Biochemist: The target is the bacterial large ribosomal subunit protein uL22: MAVKSIGRYVRVSPRKARLVIDMIRGRYVQEALDILRDSPKAVAKTIEKLVRVGIANAENTQDVSDVDTLYIKEAYVDQGPTMKRFRPRAMGRATRIRKRTSHITVILDEKP

The binder is a nanobody, numbered sequentially along its chain, and starts as: QVQLVESGGGLVQAGGSLRLSCAASGRTFSIKTMAWFRQAPGKEREFVAAVNNHDFTYYADSVKGRFTISRDNAKNTVFLQMNSLKPEDTAVYYCAASLSYRGRRVAENYDYWGQGTQVTVSS

Predicted structure:
Amino acid sequence: MAVKSIGRYVRVSPRKARLVIDMIRGRYVQEALDILRDSPKAVAKTIEKLVRVGIANAENTQDVSDVDTLYIKEAYVDQGPTMKRFRPRAMGRATRIRKRTSHITVILDEKP
Amino acid sequence: QVQLVESGGGLVQAGGSLRLSCAASGRTFSIKTMAWFRQAPGKEREFVAAVNNHDFTYYADSVKGRFTISRDNAKNTVFLQMNSLKPEDTAVYYCAASLSYRGRRVAENYDYWGQGTQVTVSS
């Protein structure tokens, strides 16, 4: 019954993503969606999309008839590639910029 | 604390369409689910359709494919678009609101009710 939803190469640091993921782990999906909608963090919209994709997949592929039984069984963030960029500066100089990325996994299942 | 007002009922020929509206006022931010129920004379009130504040929709088997529930996005108004109406759809239609996500098909789990609007489908 478990349904996995993954967002790869999300342009947010794993630490920032984990702050939001930790708030929804273990919750019913409707309550998780409440938390994500009310969150001021930009990554919450990305995580909301992942949860909604998981719900749709559960309805379509696992024959889940009642979305109200679905909960966030697992949720975690893996480190993605770090993007190294150069920003042009005056007099031919450049500043190195590091941008972290994340792979975000959400696993839904029905609660007994 | 919440008031619900239905509109849009009336008389229609079989195969026709009607659109019901339900406007909520008062402490509407606490509403999780809004639904339509119906009651034909001499029968118990039965579930028709529901939509929650995350836009998940639910339908009774008898109306699937013919009725569409929706809500206004800013919003305290829920609509029921009824297509391909049959004489057995004749009933008083009630709007209901719940403070929870669960038990949406059970009338006893709804906290607030409207006055009802008559829908009559003639053959």
């Amino acid at each position: 019954m478990a349904v996995k939803s993954i967002g790869r190469y999300v342009r947010v640091s794993p630490r920032k993503a984990r702050l939001v993921i930790d708030m929804i782990r273990g919750r019913y999906v409707q309550e998780a969606l409440d938390i994500l909608r009310d969150s001021p963090k930009a990554v919450a919209k990305t995580i909301e999309k992942l949860v909604r994709v998981g719900i749709a997949n559960a309805e379509n592929t696992q024959d889940v008839s009642d979305v109200d039984t679905l909960y966030i069984k697992e949720a975690y963030v893996d480190q993605g590639p770090t993007m190294k960029r150069f920003r042009p500066r005056a007099m031919g100089r450049a500043t190195r910029i590091r941008k972290r990325t994340s792979h975000i996994t959400v696993i839904l299942d029905e609660k007994p | 604390q919440v008031q619900l007002v239905e509109s849009g009922g009336g008389l229609v020929q079989a195969g026709g369409s009607l659109r019901l509206s339900c406007a909520a006022s008062g402490r509407t931010f606490s509403i999780k689910t809004m639904a339509w129920f119906r009651q034909a004379p001499g029968k118990e009130r039965e579930f028709v359709a529901a939509v929650n504040n995350h836009d998940f929709t639910y339908y009774a088997d008898s109306v699937k494919g013919r009725f569409t529930i929706s809500r206004d996005n800013a919003k305290n108004t829920v609509f029921l678009q009824m297509n391909s109406l049959k004489p057995e759809d004749t009933a008083v239609y009630y709007c209901a609101a719940s403070l929870s996500y669960r038990g949406r098909r059970v009338a006893e789990n709804y906290d607030y009710w409207g006055q009802g609007t008559q829908v009559t489908v003639s053959s």

Where do they meet?

Structural biologist: Around the target's helical residues Gln30, Glu31, Leu33, Asp34, Arg37, Arg52, Ile55, Val67 and Asp68, and its loop residues Tyr28 and Asp66. All structures and outcomes here are model predictions, plausible but untested by experiment.

Biochemist: The first candidate swaps the binder's asparagine 52 to serine in CDR2, plus leucine 99 to aspartate and serine 100 to arginine in CDR3. Does that improve recognition?

Structural biologist: Yes, predicted recognition improves, making this the current lead. Ser52 keeps asparagine's hydrogen bond to the target's Gln30, while positions 99 and 100 still make no lasting contact. The binder's His54 now packs against Gln30, and its Phe56 against Val67. The smaller serine may let CDR2 settle closer, though no swap is isolated.

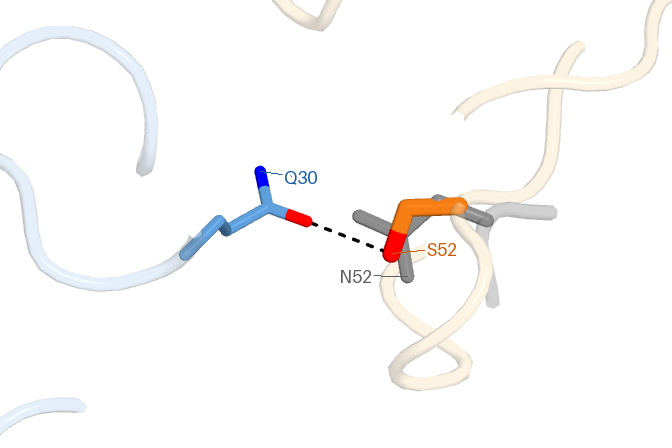
Asparagine 52 to serine beside the target's Gln30, with the old side chain gray, the new one orange and target residues blue. Each close-up shows one of several predicted models, with close polar atoms joined by dashes; the text goes by what most predictions agree on, which may be fewer bonds.

Biochemist: Tell me if histidine 54 to phenylalanine, tyrosine 101 to arginine and arginine 102 to lysine compromise binding.

Structural biologist: Yes, predicted binding is compromised. In CDR2, Phe54 still packs but cannot make histidine's hydrogen bonds to the target's Asp34 and nearby backbone. In CDR3, Arg101 gains a salt bridge to Asp34, but Lys102 gives up arginine's contacts with Tyr28, Glu31 and Asp68. Those losses probably outweigh the gain.

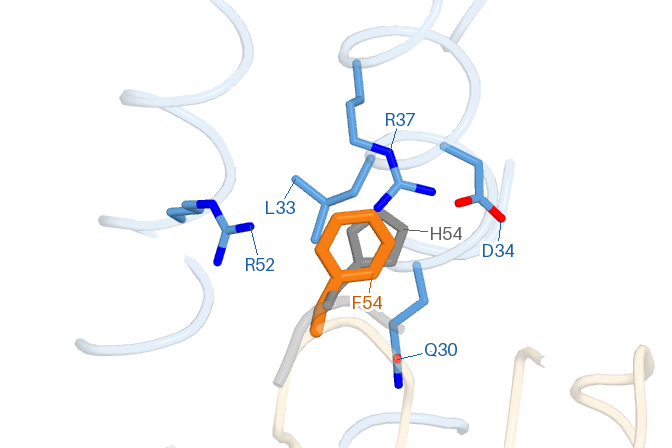
Histidine 54 to phenylalanine near the target's Gln30, Leu33, Asp34 and Arg37.

Biochemist: Are phenylalanine 56 to leucine, arginine 104 to histidine and valine 106 to glutamate expected to enhance or reduce affinity?

Structural biologist: Expected to do neither, so the lead stays. Leu56 keeps the target's Gln30 and Ile55 but misses Leu33 and Val67. In CDR3, His104 trades a salt bridge to Asp68 for hydrogen bonds and packing, which may compensate. Position 106 makes no stable contact either way.

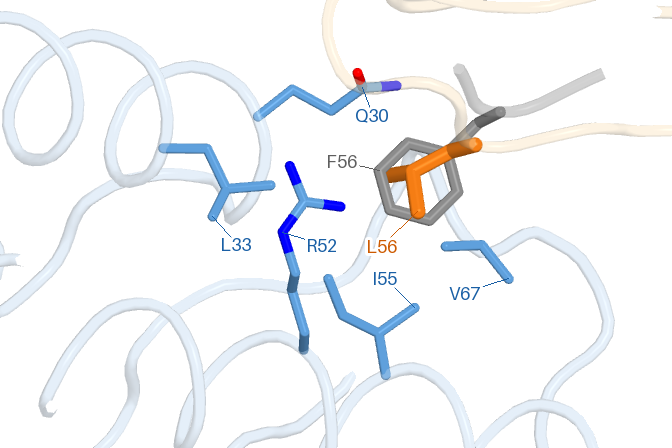
Phenylalanine 56 to leucine among the target's Gln30, Leu33, Ile55 and Val67.

Biochemist: Do serine 52 to tyrosine, histidine 54 to tyrosine and tyrosine 58 to phenylalanine, all in CDR2, improve recognition?

Structural biologist: No, predicted recognition worsens sharply, and the nanobody cannot be placed reliably. All three original residues hydrogen-bond to the target's Gln30. Phenylalanine lacks the necessary hydroxyl, and the new tyrosines may crowd the site.

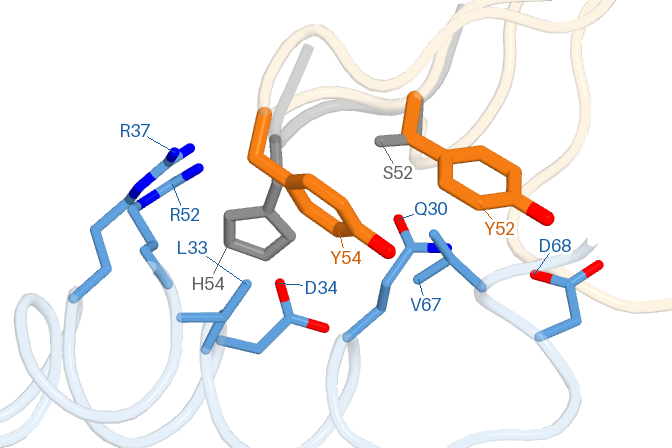
Histidine 54 and serine 52 to tyrosine, overlaid on the earlier pose near the target's Gln30 and Asp34.

Biochemist: Tell me if phenylalanine 56 to leucine, tyrosine 58 to tryptophan and tyrosine 101 to valine compromise binding.

Structural biologist: Yes, severely, the model predicts, and no dependable pose emerges. Leu56 was tolerated earlier, so suspicion falls on replacing the tyrosines, which hydrogen-bond to the target's Gln30 and Asp34 respectively.

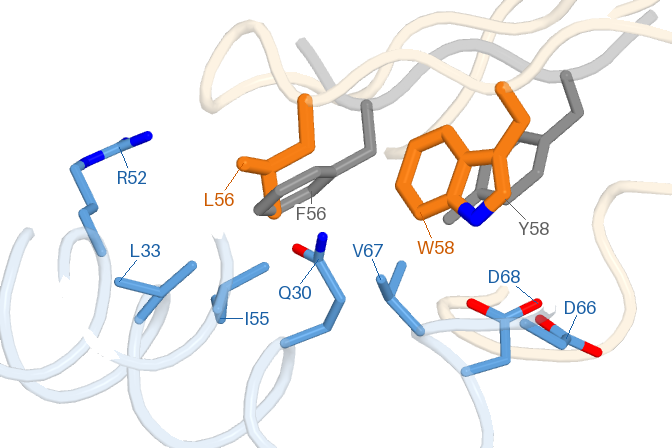
Phenylalanine 56 to leucine and tyrosine 58 to tryptophan near the target's Gln30, Ile55 and Val67.

Biochemist: Should histidine 54 to valine, arginine 102 to isoleucine and arginine 104 to lysine raise or lower affinity?

Structural biologist: They are expected to lower it greatly. Val54 still packs but loses histidine's hydrogen bonds to the target's Gln30 and Asp34. Ile102 keeps Tyr28 but cannot pair with Glu31, whereas Lys104 preserves the Asp68 salt bridge. Greasy side chains seem poor partners for these acids.

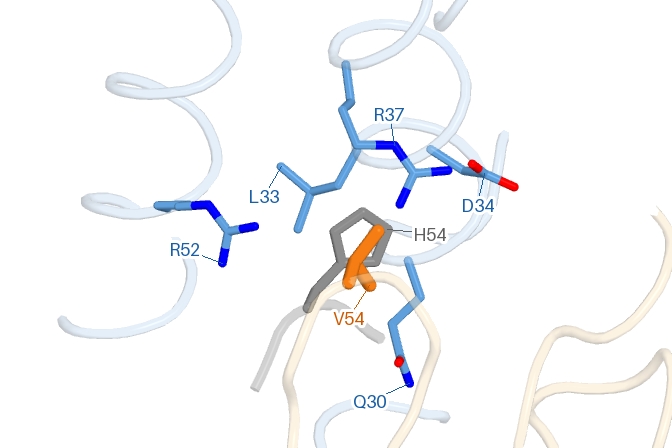
Histidine 54 to valine near the target's Gln30, Leu33, Asp34 and Arg52.

Biochemist: Is recognition better with serine 52 to lysine, phenylalanine 56 to leucine and tyrosine 101 to tryptophan?

Structural biologist: No, it is predicted to be far worse, with the binding position uncertain. Lysine may be too long for serine's place beside the target's Gln30, and tryptophan may fit poorly where tyrosine bonds to Asp34.

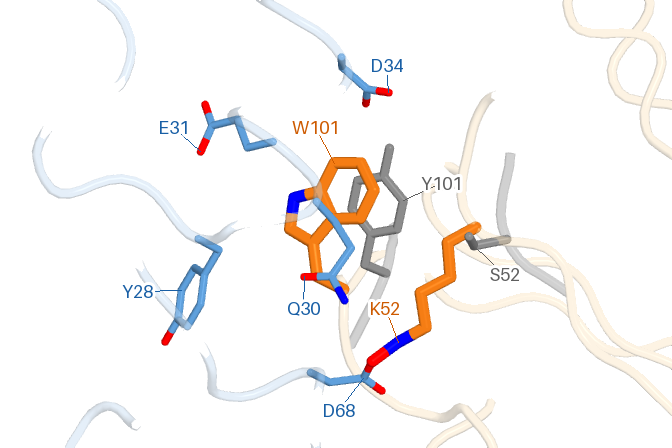
Tyrosine 101 to tryptophan and serine 52 to lysine near the target's Gln30, Glu31 and Asp34.

Biochemist: Tell me if tyrosine 58 to threonine alone compromises binding.

Structural biologist: It doesn't; predicted binding strengthens, and this becomes the current lead. Thr58 loses the hydrogen bond to the target's Gln30 and merely grazes Ser65. However, the binder's Tyr101 adds packing on Asp34, and its Arg104 engages Asp68 more fully as Arg102 eases away. The benefit may be indirect, through CDR3.

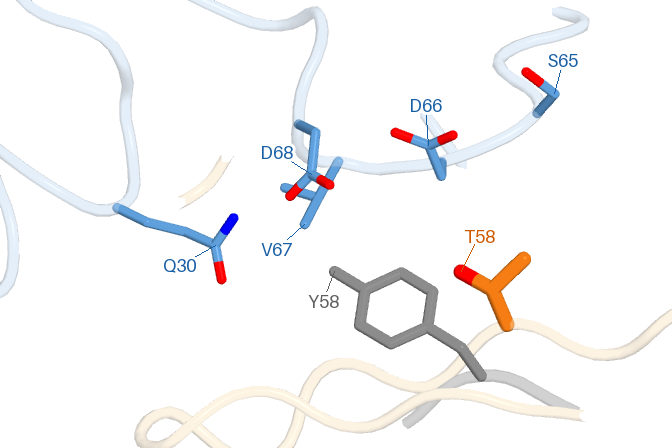
Tyrosine 58 to threonine near the target's Gln30, Ser65 and Asp68.

Biochemist: Are serine 52 to histidine, phenylalanine 56 to tyrosine and threonine 58 to glycine expected to enhance or reduce affinity?

Structural biologist: Expected to reduce it heavily, with no trustworthy pose. Histidine may crowd the target's Gln30, tyrosine brings a hydroxyl to the hydrophobic Leu33, Ile55 and Val67 patch, and glycine could loosen CDR2.

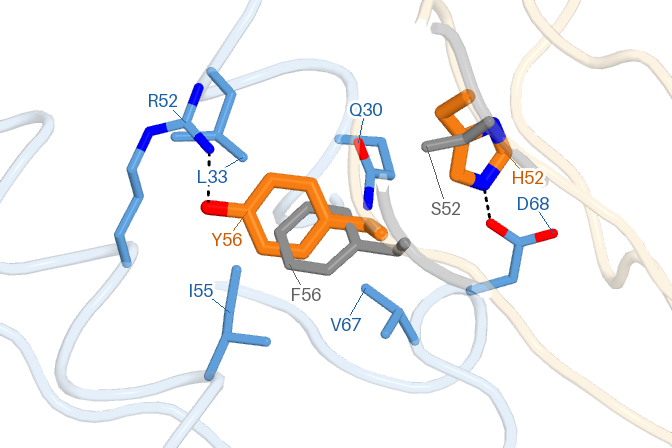
Phenylalanine 56 to tyrosine and serine 52 to histidine near the target's Gln30, Leu33, Ile55 and Val67.

Biochemist: Does tyrosine 101 to glutamine improve recognition?

Structural biologist: No, predicted recognition worsens. Gln101 keeps a hydrogen bond to the target's Asp34 and adds bonds to Gln30, but loses the ring's packing on Glu31 and Asp34. That broad aromatic surface apparently matters more than extra hydrogen bonds.

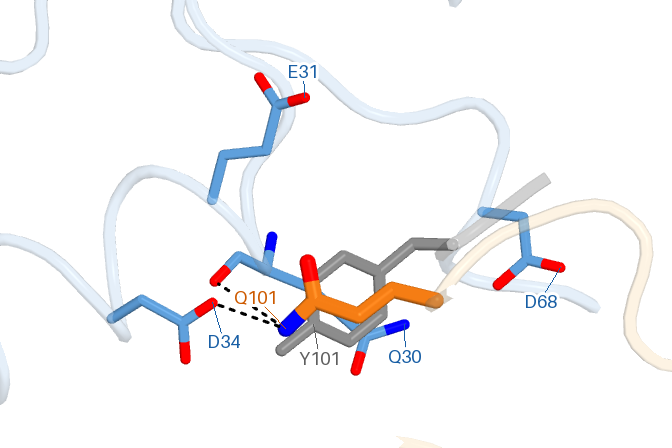
Tyrosine 101 to glutamine near the target's Gln30, Glu31 and Asp34.

Biochemist: Tell me if serine 52 to asparagine, aspartate 55 to glycine and arginine 100 to serine compromise binding.

Structural biologist: Yes, modelled binding weakens. Asn52 still bonds to the target's Gln30, and positions 55 and 100 make no lasting contact before or after. The binder's Arg104 loses its backbone hydrogen bond to Asp68, but the contacts offer no clear explanation.

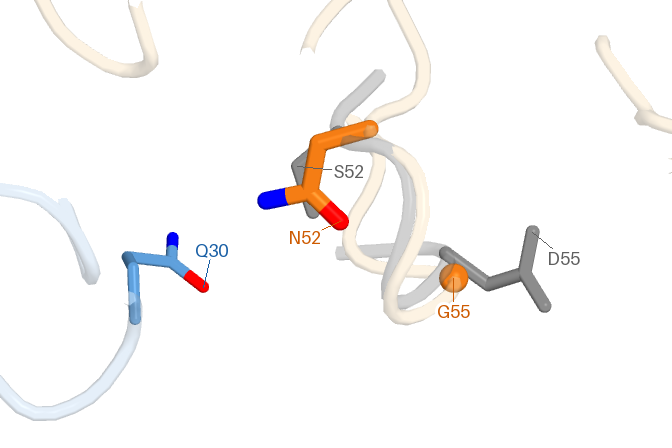
Serine 52 to asparagine and aspartate 55 to glycine, with the target's Gln30.

Biochemist: Is arginine 102 to serine expected to enhance or reduce affinity?

Structural biologist: Expected to reduce it. Both residues only brush the target's Asp68, though the binder's Arg104 again loses its backbone bond there. Arginine may support the loop's shape or supply useful charge near the target's acids.

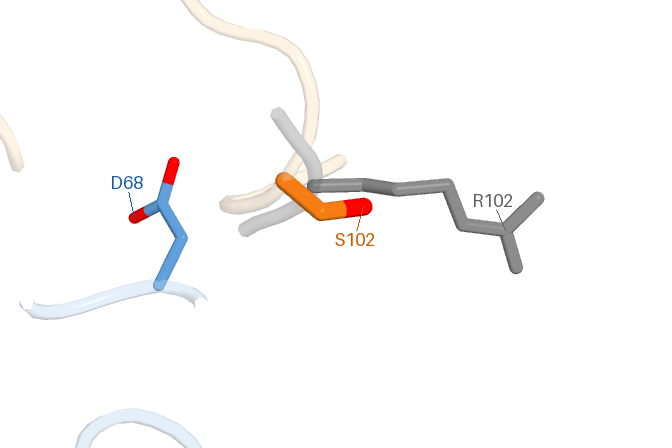
Arginine 102 to serine beside the target's Asp68.

Biochemist: Do serine 52 to histidine, tyrosine 101 to serine and glycine 103 to arginine improve recognition?

Structural biologist: No, predicted recognition falls steeply, and the placement is unreliable. Serine cannot cover the target's Gln30, Glu31 and Asp34 as Tyr101 does, while His52 and Arg103 add bulk, perhaps too much, beside Gln30 and Asp68.

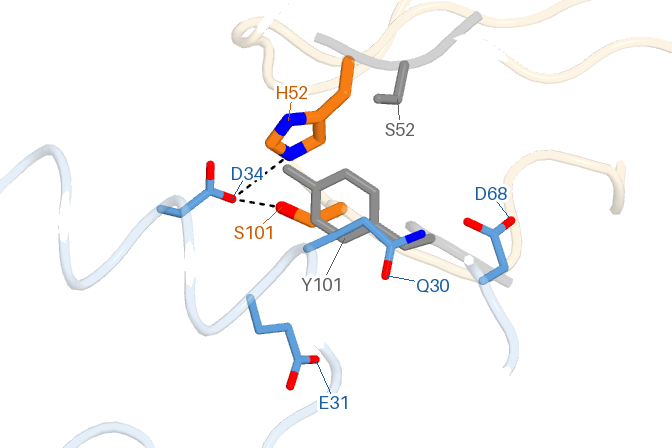
Tyrosine 101 to serine and serine 52 to histidine near the target's Gln30, Glu31 and Asp34.

Biochemist: Tell me if serine 52 to leucine, phenylalanine 56 to leucine and arginine 102 to tryptophan compromise binding.

Structural biologist: Yes, the predicted loss is large, and no convincing complex forms. Leu52 cannot replace serine's hydrogen bond to the target's Gln30, Leu56 offers less packing surface, and Trp102 removes a positive charge. Any could contribute.

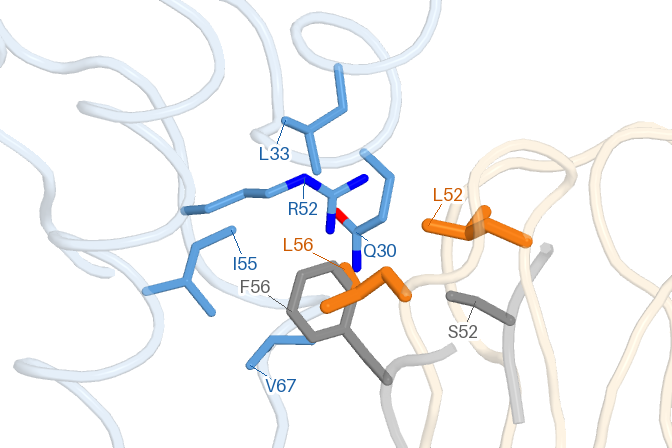
Phenylalanine 56 and serine 52 to leucine near the target's Gln30, Leu33, Ile55 and Val67.

Biochemist: Should threonine 58 to tyrosine, arginine 104 to lysine and valine 106 to glutamate raise or lower affinity?

Structural biologist: They are expected to raise it, and this becomes the current lead. The restored Tyr58 hydrogen-bonds to the target's Gln30 and now Asp68, and packs against Val67. Lys104 forms salt bridges to both Asp66 and Asp68, where arginine reached only Asp68. Glu106 makes no stable contact. Since threonine beat tyrosine earlier, the preference at 58 probably depends on the accompanying swaps.

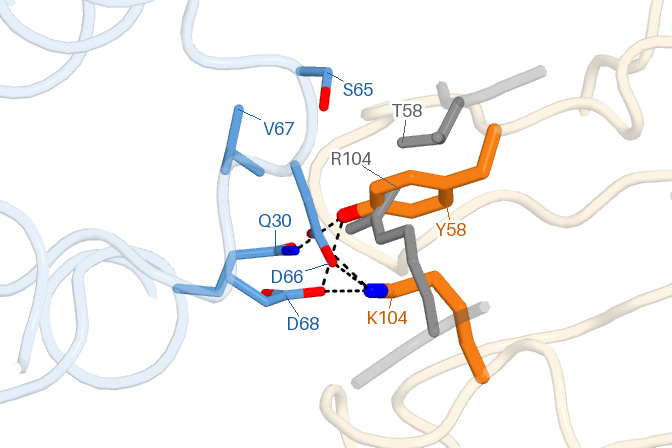
Arginine 104 to lysine and threonine 58 to tyrosine near the target's Gln30, Asp66, Val67 and Asp68.

Biochemist: Do serine 52 to proline, phenylalanine 56 to tyrosine and tyrosine 58 to phenylalanine improve recognition?

Structural biologist: No, predicted recognition is much worse, without a credible pose. Pro52 and Phe58 lack the hydroxyls that bond to the target's Gln30, and Tyr56 may suit the hydrophobic patch poorly.

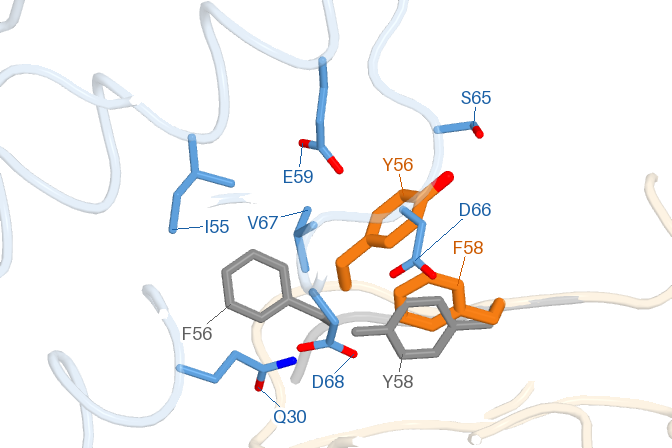
Phenylalanine 56 to tyrosine and tyrosine 58 to phenylalanine, overlaid on the earlier pose near the target's Gln30, Ile55, Val67 and Asp68.

Biochemist: Which design is best overall?

Structural biologist: The current lead, carrying Ser52, Asp99, Arg100, Lys104 and Glu106. It has a confidently modelled interface and is predicted to bind far better than the start: QVQLVESGGGLVQAGGSLRLSCAASGRTFSIKTMAWFRQAPGKEREFVAAVSNHDFTYYADSVKGRFTISRDNAKNTVFLQMNSLKPEDTAVYYCAASDRYRGKREAENYDYWGQGTQVTVSS

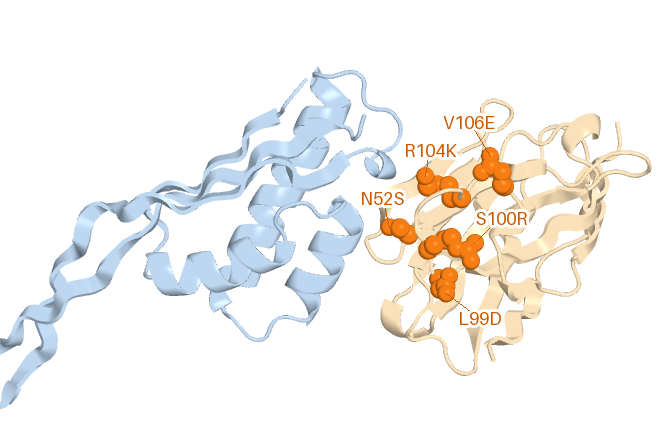
The final complex, with the target pale blue, the binder pale orange and side chains differing from the start as orange spheres.

Biochemist: So what does this target want?

Structural biologist: The predictions favor a small polar residue at binder position 52, facing the target's Gln30, with His54 and Tyr101 both packing and hydrogen-bonding around Gln30 and Asp34. The binder's Lys32 also pairs with Asp34. Position 56 suits a hydrophobic side chain, with phenylalanine covering Leu33, Ile55 and Val67. Positive charge is favored at 102, as arginine near Tyr28 and Glu31, and at 104, as lysine between Asp66 and Asp68. Position 58 takes tyrosine or threonine, depending on context.

The predictions disfavor losing the ring at 101 or the arginine at 102. They also warn against bulk or proline at 52 and purely hydrophobic residues at 54, although those swaps only appear in combinations.